# Maturing a nanobody against a DUF3347 domain-containing protein

The target is a DUF3347 domain-containing protein from Acinetobacter, and the binder is a nanobody; residues are numbered sequentially along each chain.

Target sequence: MKKLICVLALGLCSVSSFAAESALKAHSQQELEQKLEQSTQKHDAEMQAFLNSIDPKATQFTSQQSQHFCKITQGLINDMYAVLDQNRELLVEEDRKVTKQEFITQAVYEAPDYQSLQKMGVNCKLK

Starting binder, the first parent: QVQLQESGGGLVQAGDSLRLSCAASGRTIIIQAMGWFRQAPGKEREFVAGIKWSDDSTHYADFVKGRFTISRDNVKNTVYLQMNSLKPEDTAVYYCAAGQRGSISTNPEEYAYWGQGTQVTVSS

The predicted pose of the binder on its target:
């Protein structure tokens, strides 16, 4: 009854503004880490399906395969950065001012796995 | 940009306990799982234990069931491996690994960051 009354109570819909902010906001370090993992899990099935579709003997990605990898990666980065940006007070001091481009560089471009993928023809222009 | 440093290895006798530590530094926000692997001379690196960052859930290789415990100190960004009832076959270099995915994997190729390793030697 109270939830239905809150919806019907018109001006109390200011609660919905609060609910939208709460979707990304974490109230503890553990909650922040859970939200980051949820972002990874959201894209994980698509990335695994994509990787399973590639010939295991292939030495190069096609241009289309590279673009597909980069699209999935961009979606993951967007979701993770949105969580980080909403929760900067929970980050260690050196990370509180992290820009999206710095995050992309460290999470993707500098990762050893990505450097191996570049040798196979992956060239992501993440934004 | 993530750096891992193991410590706590050494020479002990069978039946002894030992605690390994792995301190993570740098841009650790990208870490979603950490684990321990070991490698004996002439053998492949094998999974020992892993922990998820998000909920501290754990997974252990069958051979360590009941003897080893992985845990985490979220204040110090440090992961521990408590090793009890050590056996001579536990002799190996123990490596800490960190991954950017939230699942614990037994496959070393799923981990992007590695420490230099710490030697554990168990004499009879």
């Amino acid at each position: 009854m109270k939830k239905l009354i809150c919806v019907l109570a018109l001006g109390l819909c200011s609660v919905s503004s609060f609910a939208a902010e709460s979707a990304l906001k974490a109230h503890s370090q553990q909650e922040l880490e859970q939200k980051l993992e949820q972002s990874t899990q959201k894209h994980d099935a698509e990335m695994q399906a994509f990787l399973n579709s590639i010939d295991p003997k292939a030495t190069q990605f096609t241009s289309q395969q590279s673009q597909h990898f980069c699209k999935i990666t961009q979606g993951l980065i967007n979701d993770m950065y949105a969580v980080l940006d909403q929760n900067r007070e929970l980050l260690v001091e050196e990370d509180r001012k992290v820009t999206k481009q710095e995050f992309i560089t460290q999470a993707v471009y500098e990762a050893p796995d990505y450097q191996s993928l570049q040798k196979m023809g992956v060239n992501c222009k993440l934004k | 940009q993530v750096q891992l440093q193991e410590s706590g290895g050494g020479l002990v006798q069978a039946g002894d306990s030992l605690r390994l530590s792995c301190a993570a530094s740098g841009r650790t926000i990208i870490i979603q799982a950490m684990g321990w692997f070991r490698q004996a001379p002439g053998k492949e690196r094998e999974f020992v234990a892993g922990i998820k960052w998000s909920d501290d859930s754990t997974h252990y290789a069958d051979f360590v069931k009941g003897r080893f415990t992985i845990s985490r100190d979220n204040v110090k960004n440090t992961v521990y491996l408590q090793m009890n009832s050590l056996k001579p076959e536990d002799t190996a270099v123990y490596y800490c690994a960190a991954g950017q995915r939230g699942s614990i994997s037994t496959n070393p190729e799923e981990y992007a960051y590695w420490g230099q390793g710490t030697q554990v030697t168990v004499s009879s």

Every structure and every outcome below is computed, a prediction model's view of the interface and not a lab result.

## R27G, Q32E, S54K, R101D

The first candidate carries four mutations. In the parent, R27 in CDR1 forms a salt bridge with the target's D95, hydrogen-bonds to Q106 and packs against D95, V98 and Q106. Q32, also in CDR1, hydrogen-bonds to the backbone of L36 and to T40. S54 in CDR2 hydrogen-bonds to E37 and packs on Q34 and E37. R101 in CDR3 pairs with D44. The mutations remove one positive charge, reverse another, make Q32 acidic and make S54 basic.

Tagged R27G, Q32E, S54K, R101D, the binder is now predicted to bind the target less readily, and the parent stays. The model finds no pose it trusts, so no new contacts can be read. A likely reason is the loss of positive charge facing the target's acidic D95 and D44, though the four mutations cannot be told apart.

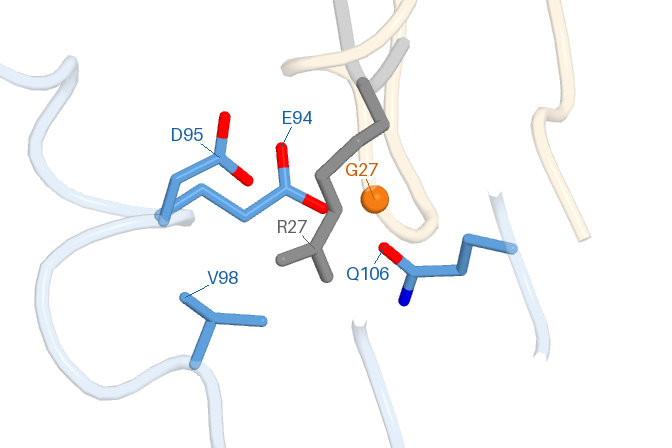
Close-up of R27G, with the old side chain in gray, the new one in orange and the target's E94, D95, V98 and Q106 in blue. These views use one predicted model apiece and draw its polar contacts as dashes; the description keeps to bonds found in a majority of the models.

## Q32F

This candidate changes one CDR1 residue. Q32 still hydrogen-bonds to the backbone of the target's L36 and to T40. Phenylalanine is larger, aromatic and apolar.

Now, when it comes to Q32F, predicted binding to the target gets worse, and the parent is kept. The new side chain has no reliable modelled position. Phenylalanine's side chain cannot form hydrogen bonds like those of glutamine, which probably accounts for at least part of the loss.

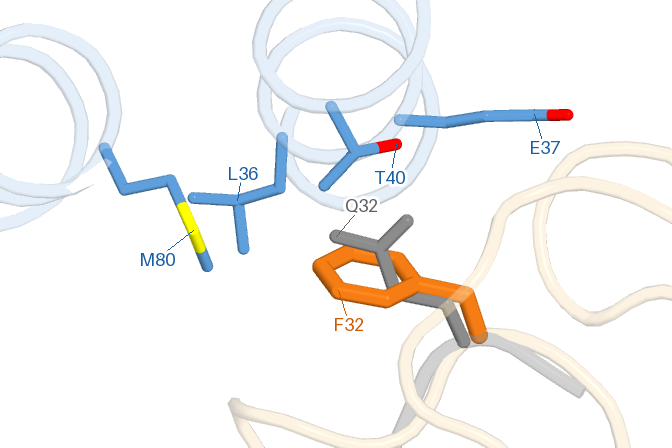
Close-up of Q32F with the target's L36, E37, T40 and M80.

## Q100R

Q100 sits in CDR3, where its side chain hydrogen-bonds to the backbone of the target's A107. Arginine is also polar, but longer and positively charged.

The predicted outcome of Q100R for engagement of the target is an improvement, and this candidate becomes the parent. R100 keeps the hydrogen bond to the backbone of A107 and adds a salt bridge with the target's D113. That new pairing of opposite charges is the likely source of the gain.

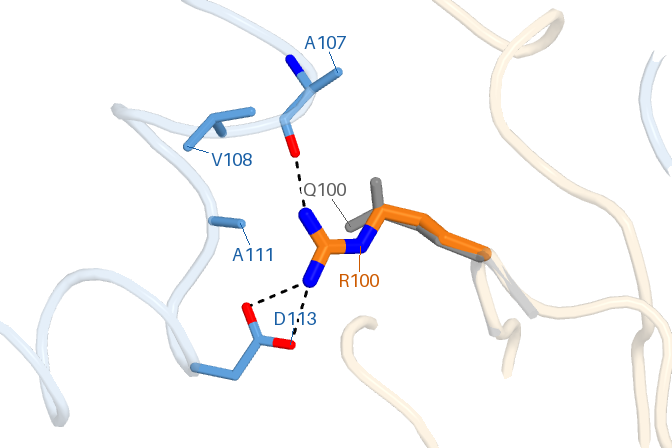
Close-up of Q100R with the target's A107, V108, A111 and D113.

## I29L, K52R, W53I, R100D

Four positions change together. I29 in CDR1 packs on the target's L36, L84 and L91. In CDR2, K52 forms a salt bridge with E37, and W53 packs on E33. R100 in CDR3 holds the two contacts just described, to A107 and D113. The first two mutations preserve the character of the side chain, the third swaps a large aromatic for a smaller aliphatic, and the last reverses a charge.

Entry: I29L, K52R, W53I, R100D, binder against the target, a predicted improvement on the running best. All four mutations are carried forward.

The modelled pose shifts. L29 now packs on L84 and D95, R52 keeps the salt bridge with E37, and I53 still packs on E33. D100 has only a marginal contact with T40, and the binder's framework residue R72 loses its salt bridge with E33. On paper, more contacts go than arrive, so the contacts do not explain the gain, and no single mutation can claim it.

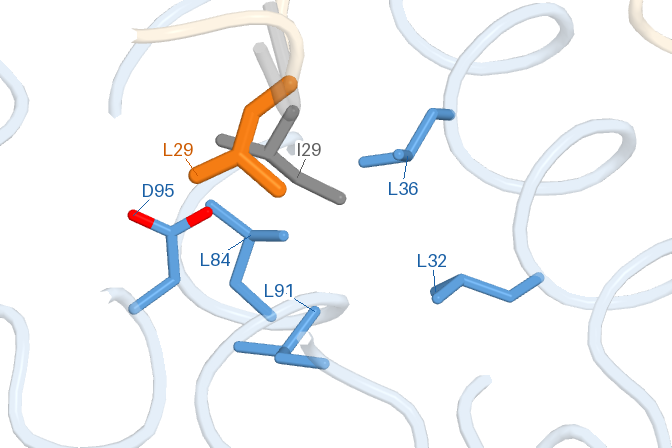
Close-up of I29L with the target's L32, L36, L84, L91 and D95.

## L29D

L29, in CDR1, packs on the target's L84 and D95. Aspartate replaces this apolar side chain with a smaller, negatively charged one.

Tagged L29D, the binder is now predicted to bind the target far less readily, so L29 remains in the parent. No dependable pose emerges. The likely trouble is a negative charge placed beside apolar L84 and acidic D95.

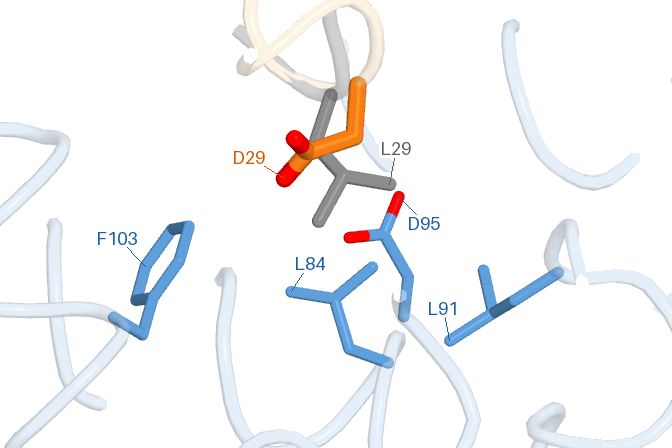
Close-up of L29D, laid onto the earlier design's pose, with the target's L84, L91, D95 and F103.

## R52K

R52, in CDR2, forms a salt bridge with the target's E37. Lysine carries the same positive charge on a different side chain, and it is the residue the starting binder had here.

Now, when it comes to R52K, predicted binding gets far worse, and the parent keeps its arginine. The model offers no trustworthy placement for K52. Charge alone does not explain this, since K52 made the same salt bridge in the starting binder; the contacts leave the size of the drop open.

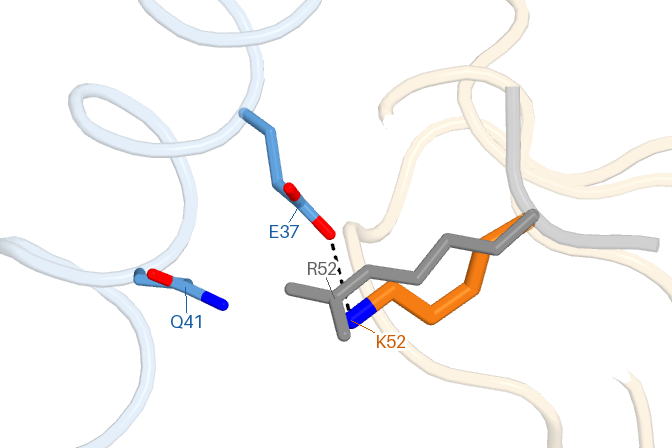
Close-up of R52K with the target's E37 and Q41.

## Y113P

Y113 lies late in CDR3 and packs on the target's P112. The mutation to proline removes a large aromatic side chain.

The predicted outcome of Y113P for engagement of the target is a large loss, and Y113 stays in the parent. The model is left without a convincing pose. Losing the aromatic surface that rests on P112 is a reasonable explanation.

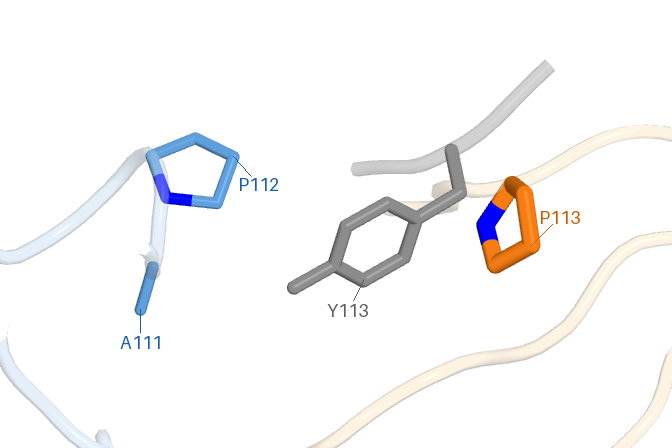
Close-up of Y113P with the target's A111 and P112.

## R52K, S54A

This candidate pairs two CDR2 mutations. R52 holds its salt bridge with the target's E37. S54 hydrogen-bonds to E37, packs on Q34, and makes a hydrogen bond to Q30 through its own backbone. Alanine lacks serine's hydroxyl group.

Entry: R52K, S54A, binder against the target, a large predicted regression from the running best. The parent is unchanged. Neither new residue has a reliable modelled contact. R52K does as badly by itself, so this result says little about S54A.

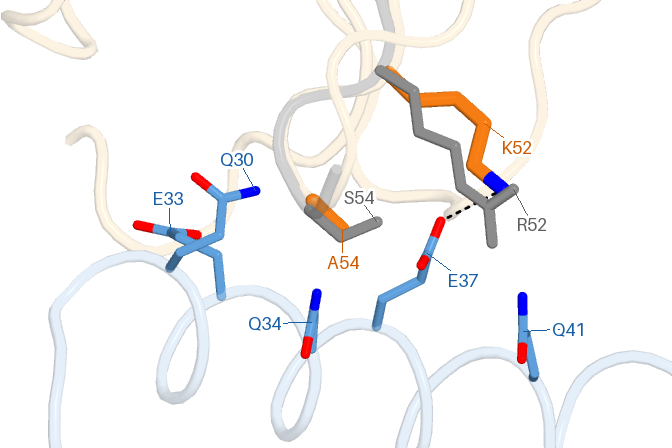
Close-up of S54A and R52K with the target's Q30, E33, Q34, E37 and Q41.

## S103P

S103 is a CDR3 residue with no steady contact to the target. Proline trades its small polar side chain for an apolar ring.

Tagged S103P, the binder is now predicted to bind the target more readily, and P103 enters the parent. The new residue only grazes the target's E37, while the binder's framework residue K76 now packs on E33. These modest changes do not fully explain the gain.

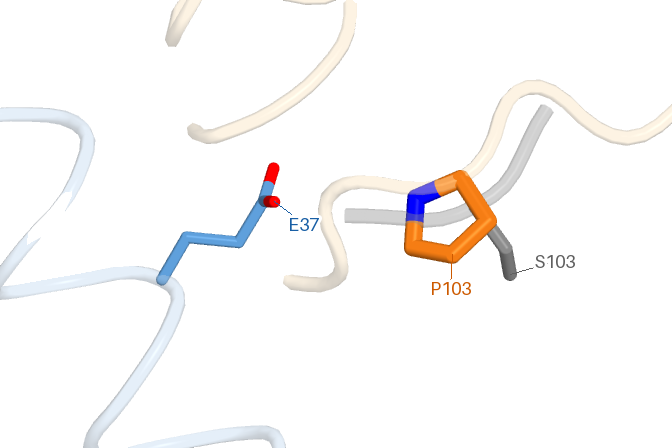
Close-up of S103P with the target's E37.

## L29I, S54A

Here L29 in CDR1 packs on the target's L84, D95 and F103. S54 in CDR2 hydrogen-bonds to E37, packs on E33, Q34 and E37, and keeps its backbone hydrogen bond to Q30. L29I exchanges one apolar side chain for another of equal size, restoring the starting residue, while S54A removes a hydroxyl group.

Now, when it comes to L29I, S54A, predicted binding gets far worse, and neither mutation is kept. The pose is again unreliable. Losing serine's hydrogen-bonding group may contribute, but the pair does not show which mutation does the harm.

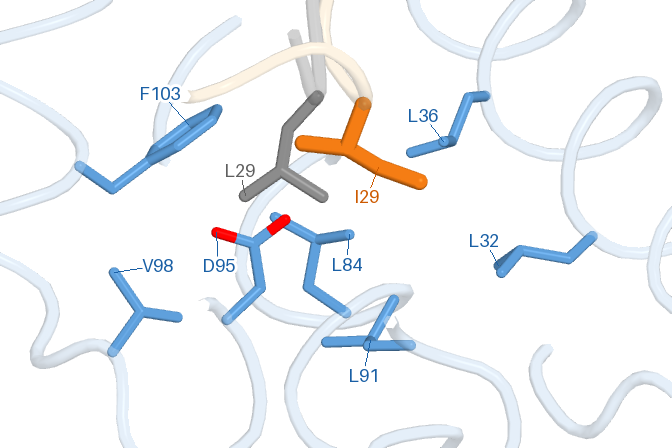
Close-up of L29I with the target's L32, L36, L84, L91, D95, V98 and F103.

## P103L

P103, in CDR3, only grazes the target's E37. Leucine is also apolar, but larger and without proline's ring.

The predicted outcome of P103L for engagement of the target is a large loss, and the parent retains proline. No believable pose results. So slight a contact with E37 cannot explain a drop of this size.

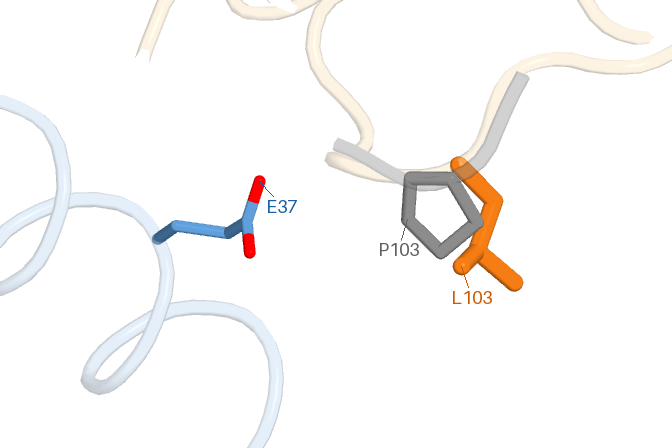
Close-up of P103L, laid onto the earlier design's pose, with the target's E37.

## S54K, N107K, Y111P, A112G

One mutation falls in CDR2 and three in CDR3. S54 has the same contacts with the target's Q30, E33, Q34 and E37 as before. N107 and Y111 have no steady target contact, and A112 lies only marginally against V7 and P112. The set adds two positive charges, removes an aromatic ring and trims alanine to glycine.

Entry: S54K, N107K, Y111P, A112G, binder against the target, a large predicted regression from the running best. None is carried forward. With no dependable pose and four simultaneous mutations, the cause stays unresolved.

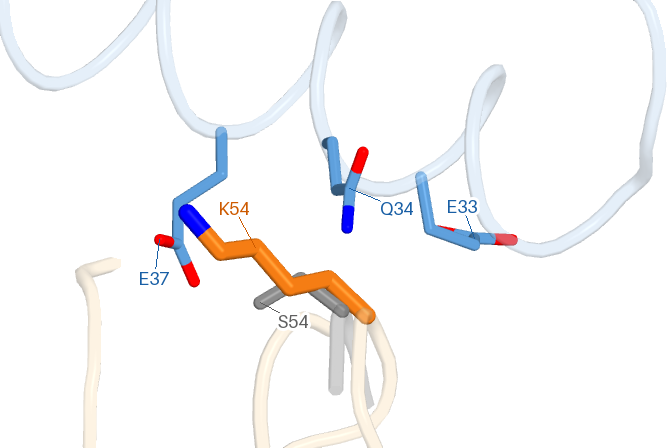
Close-up of S54K, laid onto the earlier design's pose, with the target's E33, Q34 and E37.

## I30L, R52K, D100Y, Y113V

I30 in CDR1 packs on the target's F103 and A107. R52 pairs with E37, and Y113 packs on P112. D100 makes only marginal contact with V7 and T40. The mutations keep position 30 apolar, return lysine to position 52, put an aromatic at 100 and remove one at 113.

Tagged I30L, R52K, D100Y, Y113V, the binder is now predicted to bind the target far less readily, and the parent stands. The model cannot settle on a pose. R52K alone already brings a large predicted loss, so I30L, D100Y and Y113V cannot be judged separately.

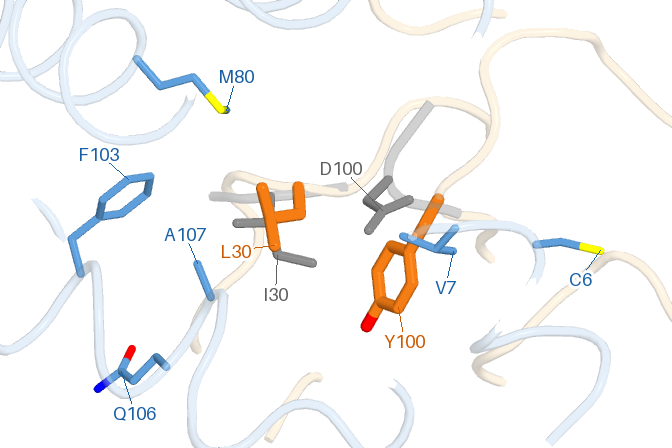
Close-up of I30L and D100Y with the target's C6, V7, M80, F103, Q106 and A107.

## G26T, D100R

G26, at the start of CDR1, has a marginal contact with the target's E94. D100 in CDR3 still touches V7 and T40 only lightly. Threonine adds a small polar side chain, and arginine reverses the charge at position 100.

Now, when it comes to G26T, D100R, predicted binding gets better, and both mutations join the parent. R100 forms a salt bridge with the target's D113, while T26 lies lightly against D95. The binder's Q1 gains a backbone hydrogen bond to E110, but K76 loses its packing and salt bridge with E33. The renewed charge pairing with D113 probably helps, though G26T's share is unknown.

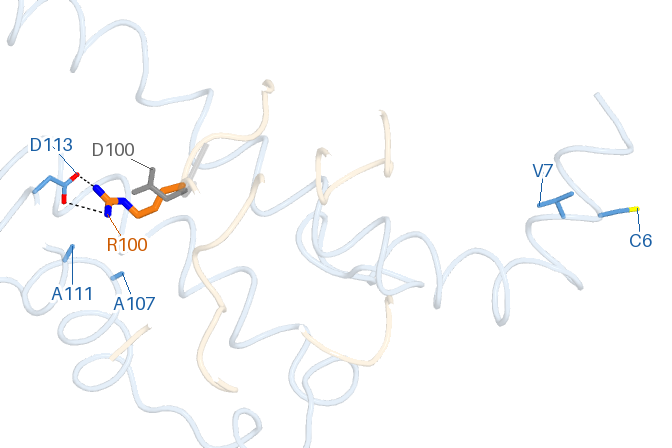
Close-up of D100R with the target's C6, V7, A107, A111 and D113.

## R27L

R27, in CDR1, forms a salt bridge with the target's D95 and a backbone hydrogen bond to Q106. Leucine is apolar and uncharged.

The predicted outcome of R27L for engagement of the target is a loss, and R27 remains. L27 does find new packing on F103, Q106 and A107, and L29 also packs on L36. This added apolar contact apparently does not make up for the lost charge pairing with D95.

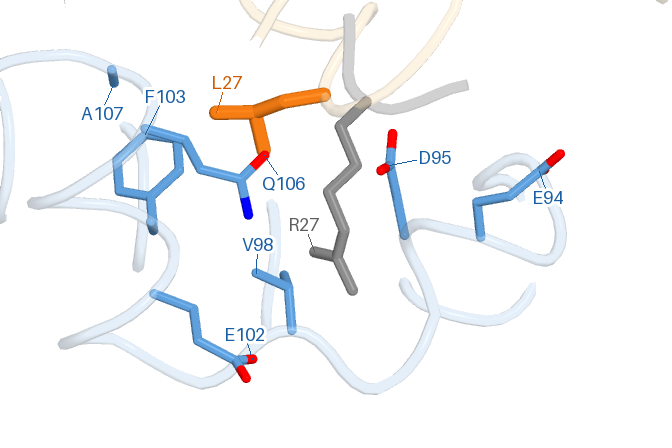
Close-up of R27L with the target's E94, D95, V98, E102, F103, Q106 and A107.

## The final design

The best design overall is the candidate that brought in G26T and D100R. It is predicted to be far better than the starting binder, with moderate confidence in its modelled interface.

Final binder: QVQLQESGGGLVQAGDSLRLSCAASTRTLIIQAMGWFRQAPGKEREFVAGIRISDDSTHYADFVKGRFTISRDNVKNTVYLQMNSLKPEDTAVYYCAAGRRGPISTNPEEYAYWGQGTQVTVSS

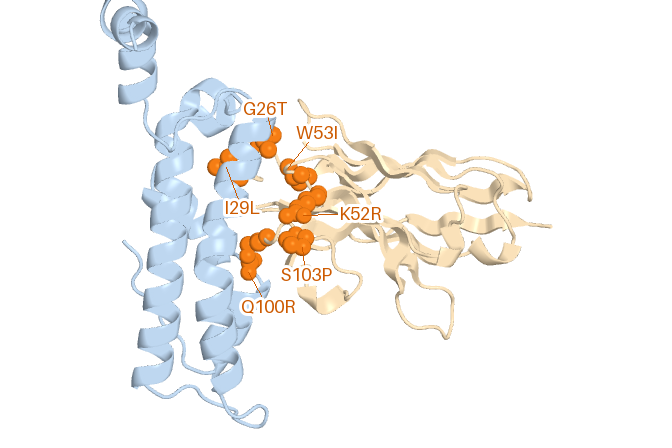
The whole final complex, with the target in pale blue, the binder in pale orange and the side chains that differ from the start as orange spheres.

## What this target wants from a binder

The predictions favor positive charge facing the target's acidic residues. R27 opposite D95 and R52 opposite E37 are the best supported, since replacing either alone lowers predicted binding. At 52, arginine is favored over lysine in the later designs. Arginine at 100 can reach D113 and accompanies two gains, although a group containing R100D also improved. R101 pairs with D44, but its reversal was tried only within a group.

Between these charges, position 29 favors an apolar side chain near L84, and aspartate there is strongly disfavored. Leucine is the safer choice, though its advantage over isoleucine is not isolated. I30 packs on F103 and A107, and its one replacement came in a mixed group. Position 32 favors glutamine, which can hydrogen-bond to T40 and the backbone of L36, over phenylalanine. Position 113 favors tyrosine against P112, and proline is a poor substitute.

S54 is best left alone for now: alanine and lysine appear only in groups that lost, so the evidence is suggestive. Position 103 favors proline over both serine and leucine, for reasons the contacts do not reveal. Above all, the predictions advise against placing negative charge beside D95 or giving up an established salt bridge for extra apolar packing.